# Mutational analysis of an antibody Fv against a DUF35 domain-containing protein

The target is a DUF35 domain-containing protein: MTVARFWRKIPQRYNLVGTKCETCGRHFFPPRTFCPDCRRNGKIVDHKFAGFGTIVTYSVIQTEPDQFASPGPYVLAIIKLDEGPQMTSQIICDPKDVKIGMRVRSVFRRIATDGESGIIHYGTKFVPVE

The starting Fv, numbered sequentially along each chain, is: VH: QVQLVQSGAEVKKPGASVKVSCKAFGYTFTDAYIHWVRQAPGQGLEWVGWINLNSGKTNYAQKFQGRVTMTRDTSISTAYMELSRLRSDDTAVYYCARPLLDPVERFNLDYWGQGTMVTVSS VL: DIQMTQSPSSVSASVGDRVTIACRASQSVSFLLNWYQQRPGKAPQLLIYAAIKLASGVPSRFSGSGSGTDFTLTINSLQPEDFATYYCQQAFTSTWTFGGGTKLEIK

Predicted complex (target, then binder):
Amino acid sequence: MTVARFWRKIPQRYNLVGTKCETCGRHFFPPRTFCPDCRRNGKIVDHKFAGFGTIVTYSVIQTEPDQFASPGPYVLAIIKLDEGPQMTSQIICDPKDVKIGMRVRSVFRRIATDGESGIIHYGTKFVPVE
Amino acid sequence: QVQLVQSGAEVKKPGASVKVSCKAFGYTFTDAYIHWVRQAPGQGLEWVGWINLNSGKTNYAQKFQGRVTMTRDTSISTAYMELSRLRSDDTAVYYCARPLLDPVERFNLDYWGQGTMVTVSS
Amino acid sequence: DIQMTQSPSSVSASVGDRVTIACRASQSVSFLLNWYQQRPGKAPQLLIYAAIKLASGVPSRFSGSGSGTDFTLTINSLQPEDFATYYCQQAFTSTWTFGGGTKLEIK
């Protein structure tokens, strides 16, 4: 039994690791190898994001017959991380409670089950703060 | 290296059927959906449907309901689209494509096959 | 089905120009809107997904904006390789639909 391949290929989502340019302070997610603002003067380093952000927009997905573990409606959102970059993730909450501008924090949760075999894929999701 | 390789061009008469194949390389075949999209000569893109490669479940655009069948053979990492009762307006390039593999970012078509020209003429 | 309307249907522009392409959905598609580039004789390539996110390898001169029903693709400082046809596509409903395309031609 092996760890599912797709989550090994998205380490930035699994660990919330992106990059930061130490010259201008700008953060990047997914990670970048160069800073578009500083170009040759940029210094790109790895950065683990704190995991706090704000919902920019969301969609309530009514049914999902795919790899998700959760049956029924779920919330998919674009989240602006406090460091600046935007990312897509599930928000674990009652769909009727979600709103634009809501504060969220990262959690490590089940993201998919690999077919009938039941291999469970884990990764980052977000929950409301407070 | 991710690659979707499709079967070769087909010439068919009206009323016949065509079956196009799409073989996947460089990723675990059952981790994603395969979508089929067609493009008539000089025209735009038209979504035909998808197949969940793990479950075999399908979803078709209404225009193709009753004429299209999507299947897969997981042992050879190959998806198929069969279109029956062909008409001249089914003449098009047929593409297979897969979304990004991340389940929360699967609402797109990230990687495309080279396309298969299907010509329907008498 | 959600209808996707692109405008303009074609645009003529020069290298270095800034171009915007509009896409309107007949009803809200939230942020589940994609942009594809198709060069003549080639398969489409994913350019932007989730309305705003650049696909892997896409230059930063491309950007997407919008949500709900109104979306824009912007290309800053056109390059020779950018002359192609661009399609928007909604992935919000169970049946996906493409816009009619916008052909970007060299002036």

All structures here are predictions, and every binding outcome is inferred from them rather than measured.

## Variant 1

VH P103F replaces a CDR-H3 proline resting against target F68 and A112, while VL L32V shortens a CDR-L1 leucine that grazes target S59, I61 and L76. The pair underperforms the starting design in silico, so the latter remains the reference. No reliable pose emerges. Losing proline's rigidity may disturb the loop, but the two effects cannot be separated.

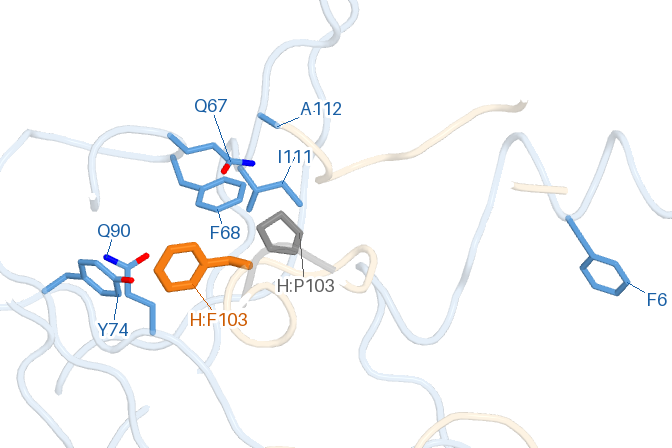
VH P103F, with the old side chain in gray, the new in orange, and target residues including F68 and A112 in blue. Only one of the repeated predictions is pictured each time, with dashes for its possible hydrogen bonds; the text goes by what most predictions agree on, which may be fewer bonds.

## Variant 2

VH D31I, D102K and R106Y alter three charged residues. In CDR-H1, D31 hydrogen-bonds through its backbone to target Q67 and lies near target D114. In CDR-H3, D102 and R106 form salt bridges with target R13 and E64, respectively.

The combination is predicted to destabilize the complex and is dropped. Its pose is uncertain, although removing both salt bridges and placing lysine near an arginine plausibly contribute.

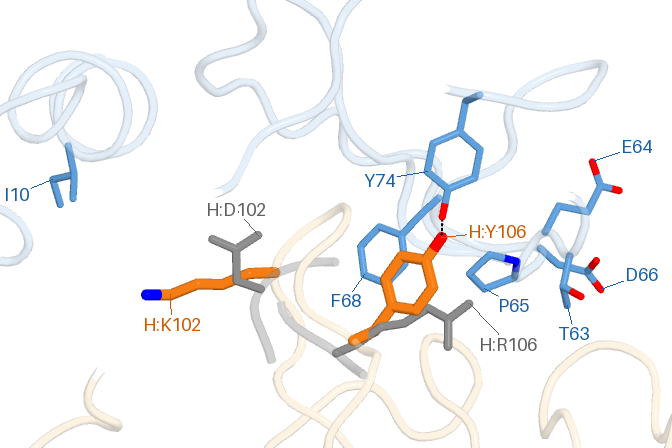
VH R106Y and D102K with target I10, E64 and F68.

## Variant 3

VH G26R and F29Y change CDR-H1 residues that lack persistent target contacts. This variant outperforms the reference in silico and replaces it.

VH R26 makes no lasting contact, and Y29 only brushes target Q67 and D114. Elsewhere, VH V104 and E105 engage target T88, VH D31 escapes the like charge of target D114, and VL I52 and K53 release target Q86. The benefit may therefore be indirect.

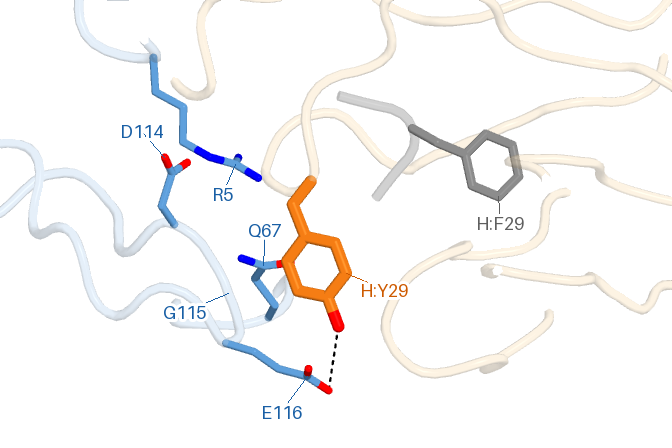
VH F29Y near target Q67 and D114, with the old binder superposed on the new pose.

## Variant 4

VL K53F replaces a CDR-L2 lysine that now hydrogen-bonds to target T88. The mutation is predicted to stabilize the complex and is carried forward.

The ring lies across target I78, Q86, M87 and T88. As the pose shifts, VH V104 gains target L76, while VH E105 loses its salt bridge to target R13. Covering the nonpolar parts of these strand residues appears to be worth more than the polar contacts surrendered.

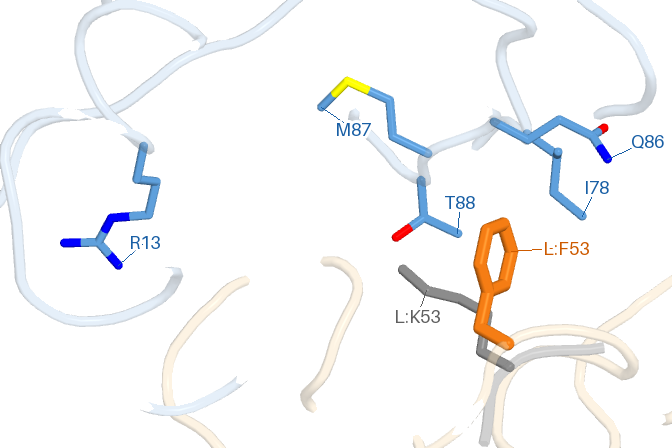
VL K53F with target I78, Q86, M87 and T88.

## Variant 5

VH Y29F reverts a tyrosine now packed against target D114. It accompanies VH L100P in CDR-H3 and VL F92Y in CDR-L3, whose original residues skim target R8 and S59, respectively. The set is predicted to be tolerated without benefit, and the reference stands.

Neither new VH residue holds a contact, and VL Y92 remains peripheral. In the shifted pose, VH D102 reaches target I111 and pairs with target K125, perhaps offsetting the losses.

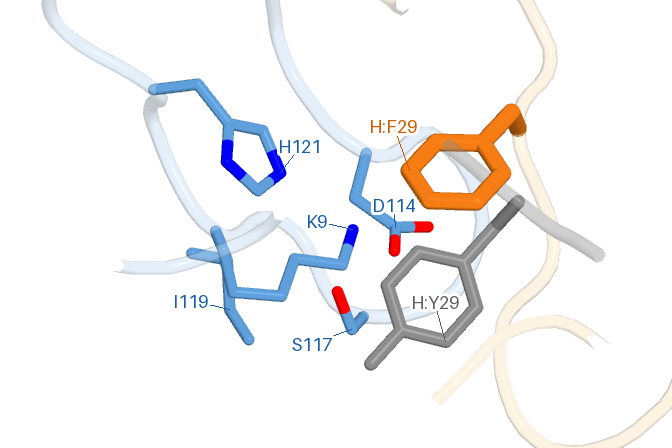
VH Y29F with target D114 and H121.

## Variant 6

VL F92Y, beside target S59, now joins VH L53A in CDR-H2 and VH P99A in CDR-H3, two positions without stable target contacts. Together they are predicted to be advantageous and define the new reference.

The mutated residues gain no contacts, but the pose adjusts: VH P103 meets target Y74, and VH E105 recovers its salt bridge to target R13. Removing a proline may let CDR-H3 settle differently, although no single mutation can be credited.

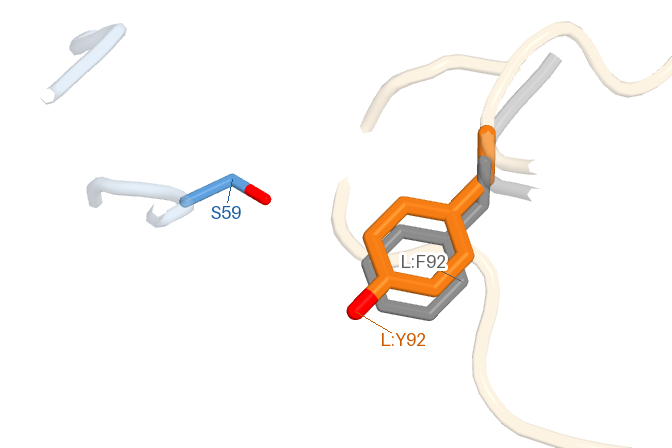
VL F92Y with target S59.

## Variant 7

VL F53Y adds a hydroxyl to the ring covering target I78, Q86, M87 and T88. In silico, it underperforms by a wide margin and is discarded.

The tyrosine hydrogen-bonds to the backbone of target Q86 and M87, but loses packing against T88, while VL I52 leaves target I78. The new bonds probably fail to repay the disrupted packing and the cost of stripping water from the hydroxyl.

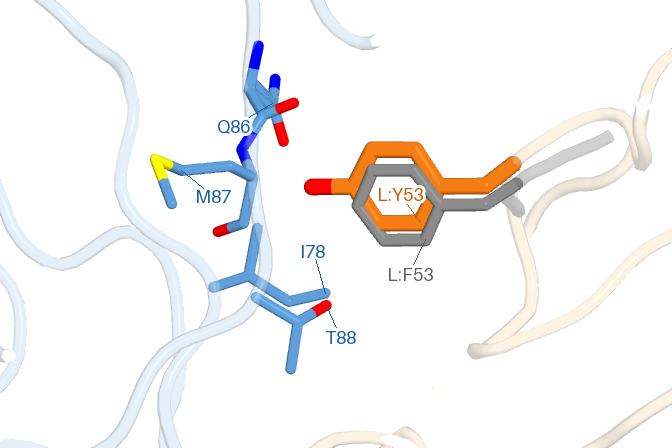
VL F53Y with target I78, Q86, M87 and T88.

## Variant 8

VH A99P and VL F53K restore two starting residues, replacing an alanine without lasting contacts and the ring over target I78 and Q86–T88. The double reversion is predicted to be severely damaging and is not retained.

Lysine only skims the patch. Despite new contacts elsewhere in the shifted pose, VH P103 loses target Y74 and VH V104 loses target Q90. This agrees with the value of phenylalanine in variant 4, though the proline may share responsibility.

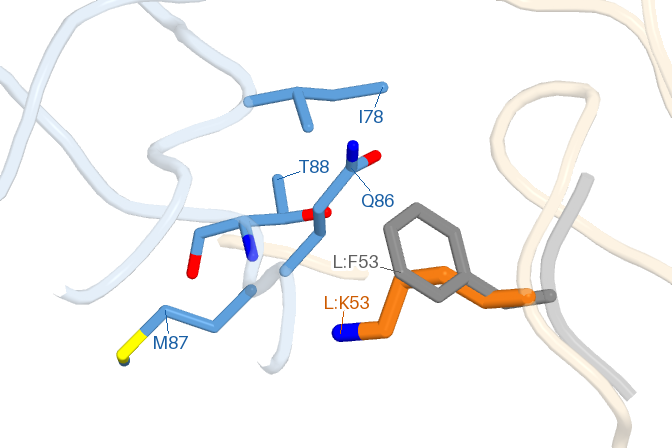
VL F53K with target I78, Q86, M87 and T88.

## Variant 9

VH D102P changes a residue now grazing target F68 and I111. VL F31G removes a CDR-L1 ring spanning target T57, Y58, L76, A77 and I78, and VL I52N replaces another partner of target I78. Strong destabilization is predicted, and the reference is kept.

No dependable pose is available. Loss of hydrophobic cover around target I78 is a likely cause, possibly compounded by proline constraining CDR-H3.

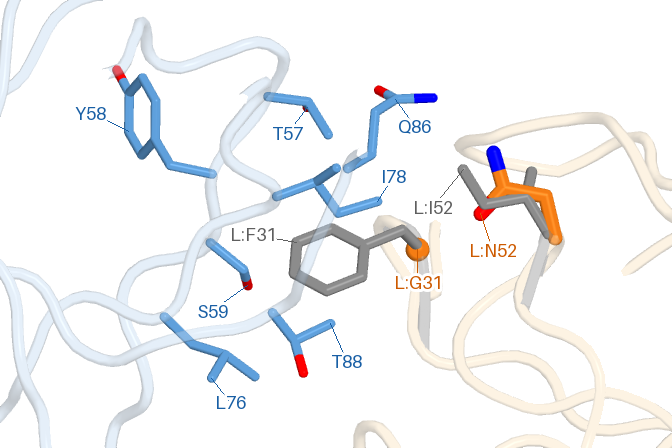
VL F31G and I52N, superposed on the earlier pose, with target T57, L76 and I78.

## Variant 10

VH L101R and F107L alter CDR-H3 residues, the first lying against target Q67 and the second against target I61 and L76. VL Y92W enlarges the ring beside target S59. The variant underperforms in silico and is set aside.

After a shift in pose, all three new side chains make only glancing contacts, and VH V104 loses target Q90. Looser CDR-H3 packing probably explains the decline.

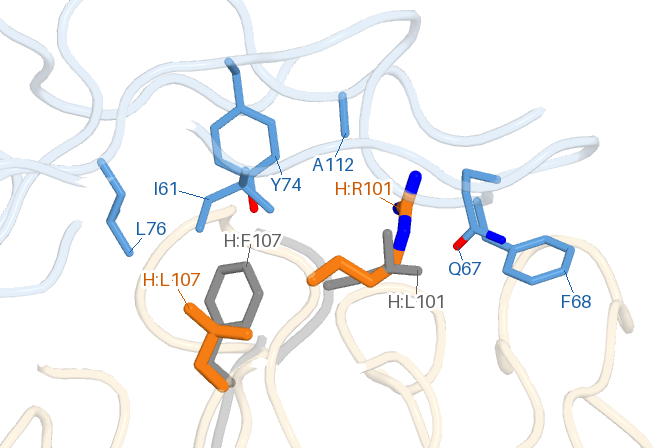
VH L101R and F107L with target I61, Q67, L76 and A112.

## Variant 11

VH D31K reverses a charge that again lies near target D114, and VH N54K replaces a CDR-H2 asparagine hydrogen-bonded to target Q67. VH D102H changes the light contact with target F68 and I111. Predicted stability is essentially unchanged, so none is adopted.

VH K31 brushes target H121, VH K54 disengages, and VH H102 settles against target I111. Reduced repulsion and added packing may balance the lost hydrogen bond.

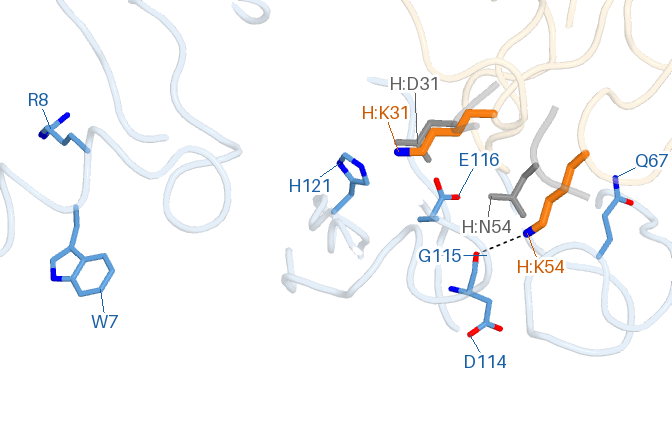
VH D31K and N54K with target Q67, D114 and H121.

## Variant 12

VH E105I removes the salt-bridge partner of target R13, while VH L100P and VL T93S (CDR-L3) affect residues without persistent contacts. In silico the variant roughly matches the reference, which stays.

The pose moves, and none of the new residues engages the target steadily. The salt bridge seems dispensable, perhaps because water competes effectively for both charges.

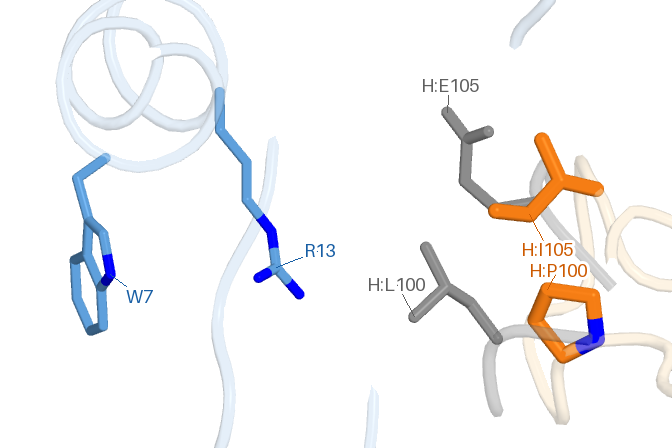
VH E105I and L100P with target W7 and R13.

## Variant 13

VH D31S alone neutralizes the aspartate near target D114. It is predicted to be tolerated but brings no gain and is not kept.

The serine makes no lasting contact, while VH S55 gains a hydrogen bond to target D66. As variant 11 also suggests, the repulsion between the aspartates probably costs little.

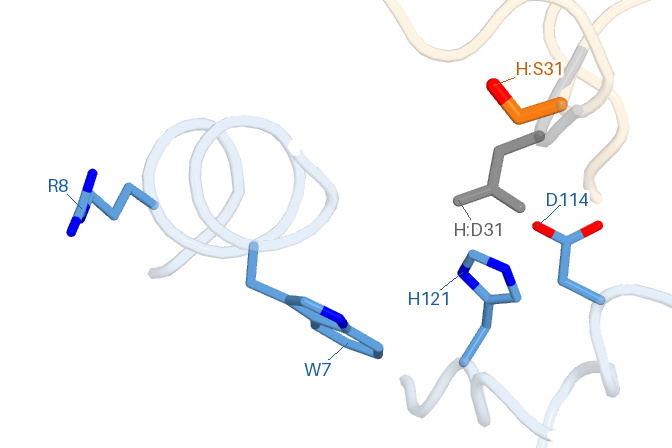
VH D31S with target D114 and H121.

## Variant 14

VH T28V changes a CDR-H1 residue without stable contacts. VH R106K replaces an arginine that lies against target F68 and hydrogen-bonds to target Y74, and VL F31V shrinks the ring spanning the target strands. The prediction is a greatly destabilized complex, and the variant is dropped.

VL V31 retains only target T57 and I78. In the altered pose, VH K106 pairs with target E64, and CDR-H2 gains contact with target D66. Together with variant 9, this suggests that VL position 31 needs a broad side chain, although neither variant isolates it.

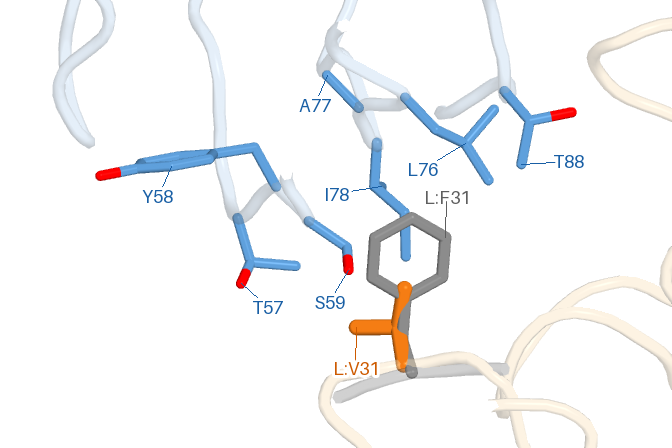
VL F31V with target T57, Y58, L76, A77 and I78.

## Variant 15

VH T30N alters a CDR-H1 residue grazing target D114, and VH V104W enlarges a valine nestled against target L76 and T88–Q90. VL F53I replaces the ring over target I78 and Q86–T88. These mutations are predicted to be damaging and are not carried forward.

VH N30 has no lasting contact. VH W104 reaches target I111 and K125 and gains a backbone hydrogen bond to target T88, but leaves L76, while VL I53 no longer covers target T88. The shifted pose may reflect too much bulk at one site and too little reach at the other.

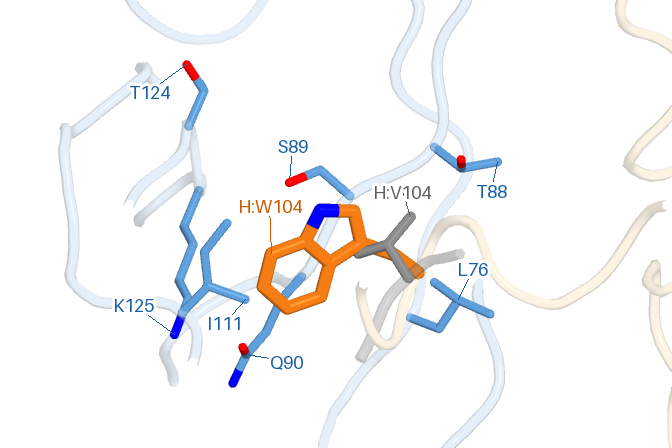
VH V104W with target L76, T88, Q90, I111 and K125.

## Variant 16

VH Y33R replaces a CDR-H1 tyrosine brushing target F68, and VL F53Y again modifies the ring over target I78 and Q86–T88. The pair substantially underperforms in silico, leaving the reference in place.

The pose changes, with VH R33 forming salt bridges to target E64 and D66, and VL Y53 packing only against target P30 and M87. Given variant 7, the tyrosine is a likely liability that the new charge pairs do not overcome.

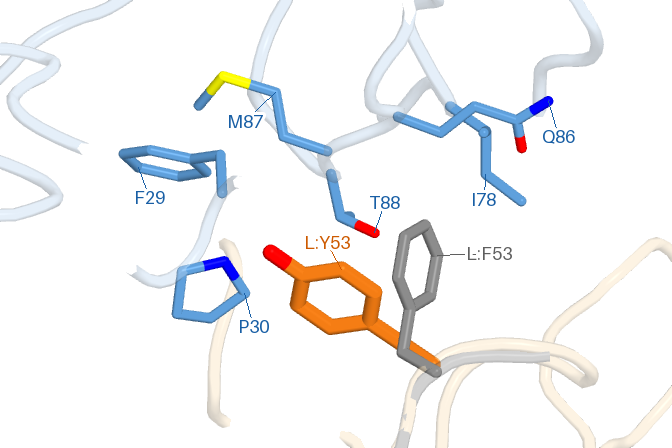
VL F53Y with target P30, I78 and M87.

## The final design and the target's preferences

Variant 6 is the best design overall and far outperforms the start in silico, with a confidently predicted interface. It carries VH G26R, F29Y, L53A and P99A with VL K53F and F92Y: VH: QVQLVQSGAEVKKPGASVKVSCKAFRYTYTDAYIHWVRQAPGQGLEWVGWINANSGKTNYAQKFQGRVTMTRDTSISTAYMELSRLRSDDTAVYYCARALLDPVERFNLDYWGQGTMVTVSS VL: DIQMTQSPSSVSASVGDRVTIACRASQSVSFLLNWYQQRPGKAPQLLIYAAIFLASGVPSRFSGSGSGTDFTLTINSLQPEDFATYYCQQAYTSTWTFGGGTKLEIK

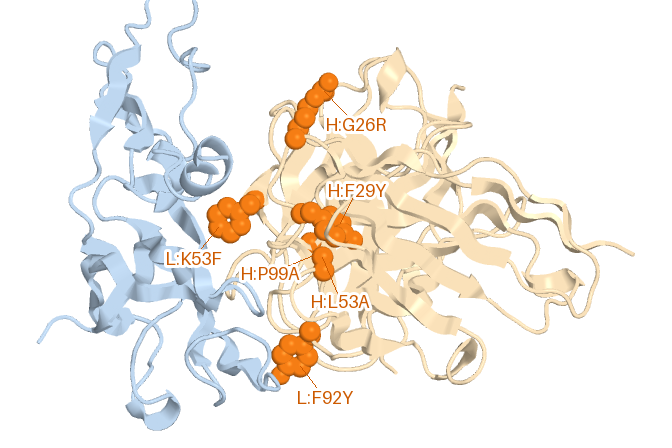
The final complex, with the target in pale blue, the binder in pale orange and side chains that differ from the start as orange spheres.

The predictions favor hydrophobic cover of the target strands around L76, I78 and T88. The clearest preference is phenylalanine at VL 53, which outperforms both lysine and tyrosine in single-mutation comparisons. Combined mutations suggest, less directly, a broad ring at VL 31 and an aliphatic residue at VL 52. In CDR-H3, they support rigid P103 against target F68, Y74 and I111, compact V104 against the strands, and aromatic F107 against target I61 and L76. VH N54, L101 and R106 complete the interface around target Q67, F68 and Y74.

The modelled outcomes argue against polar groups at VL 53, smaller replacements for the interface rings, and extra bulk at VH 103 or 104. The charges at VH 31 and 105 appear to matter little, and added hydrogen bonds or salt bridges are not predicted to rescue a design that gives up its central packing.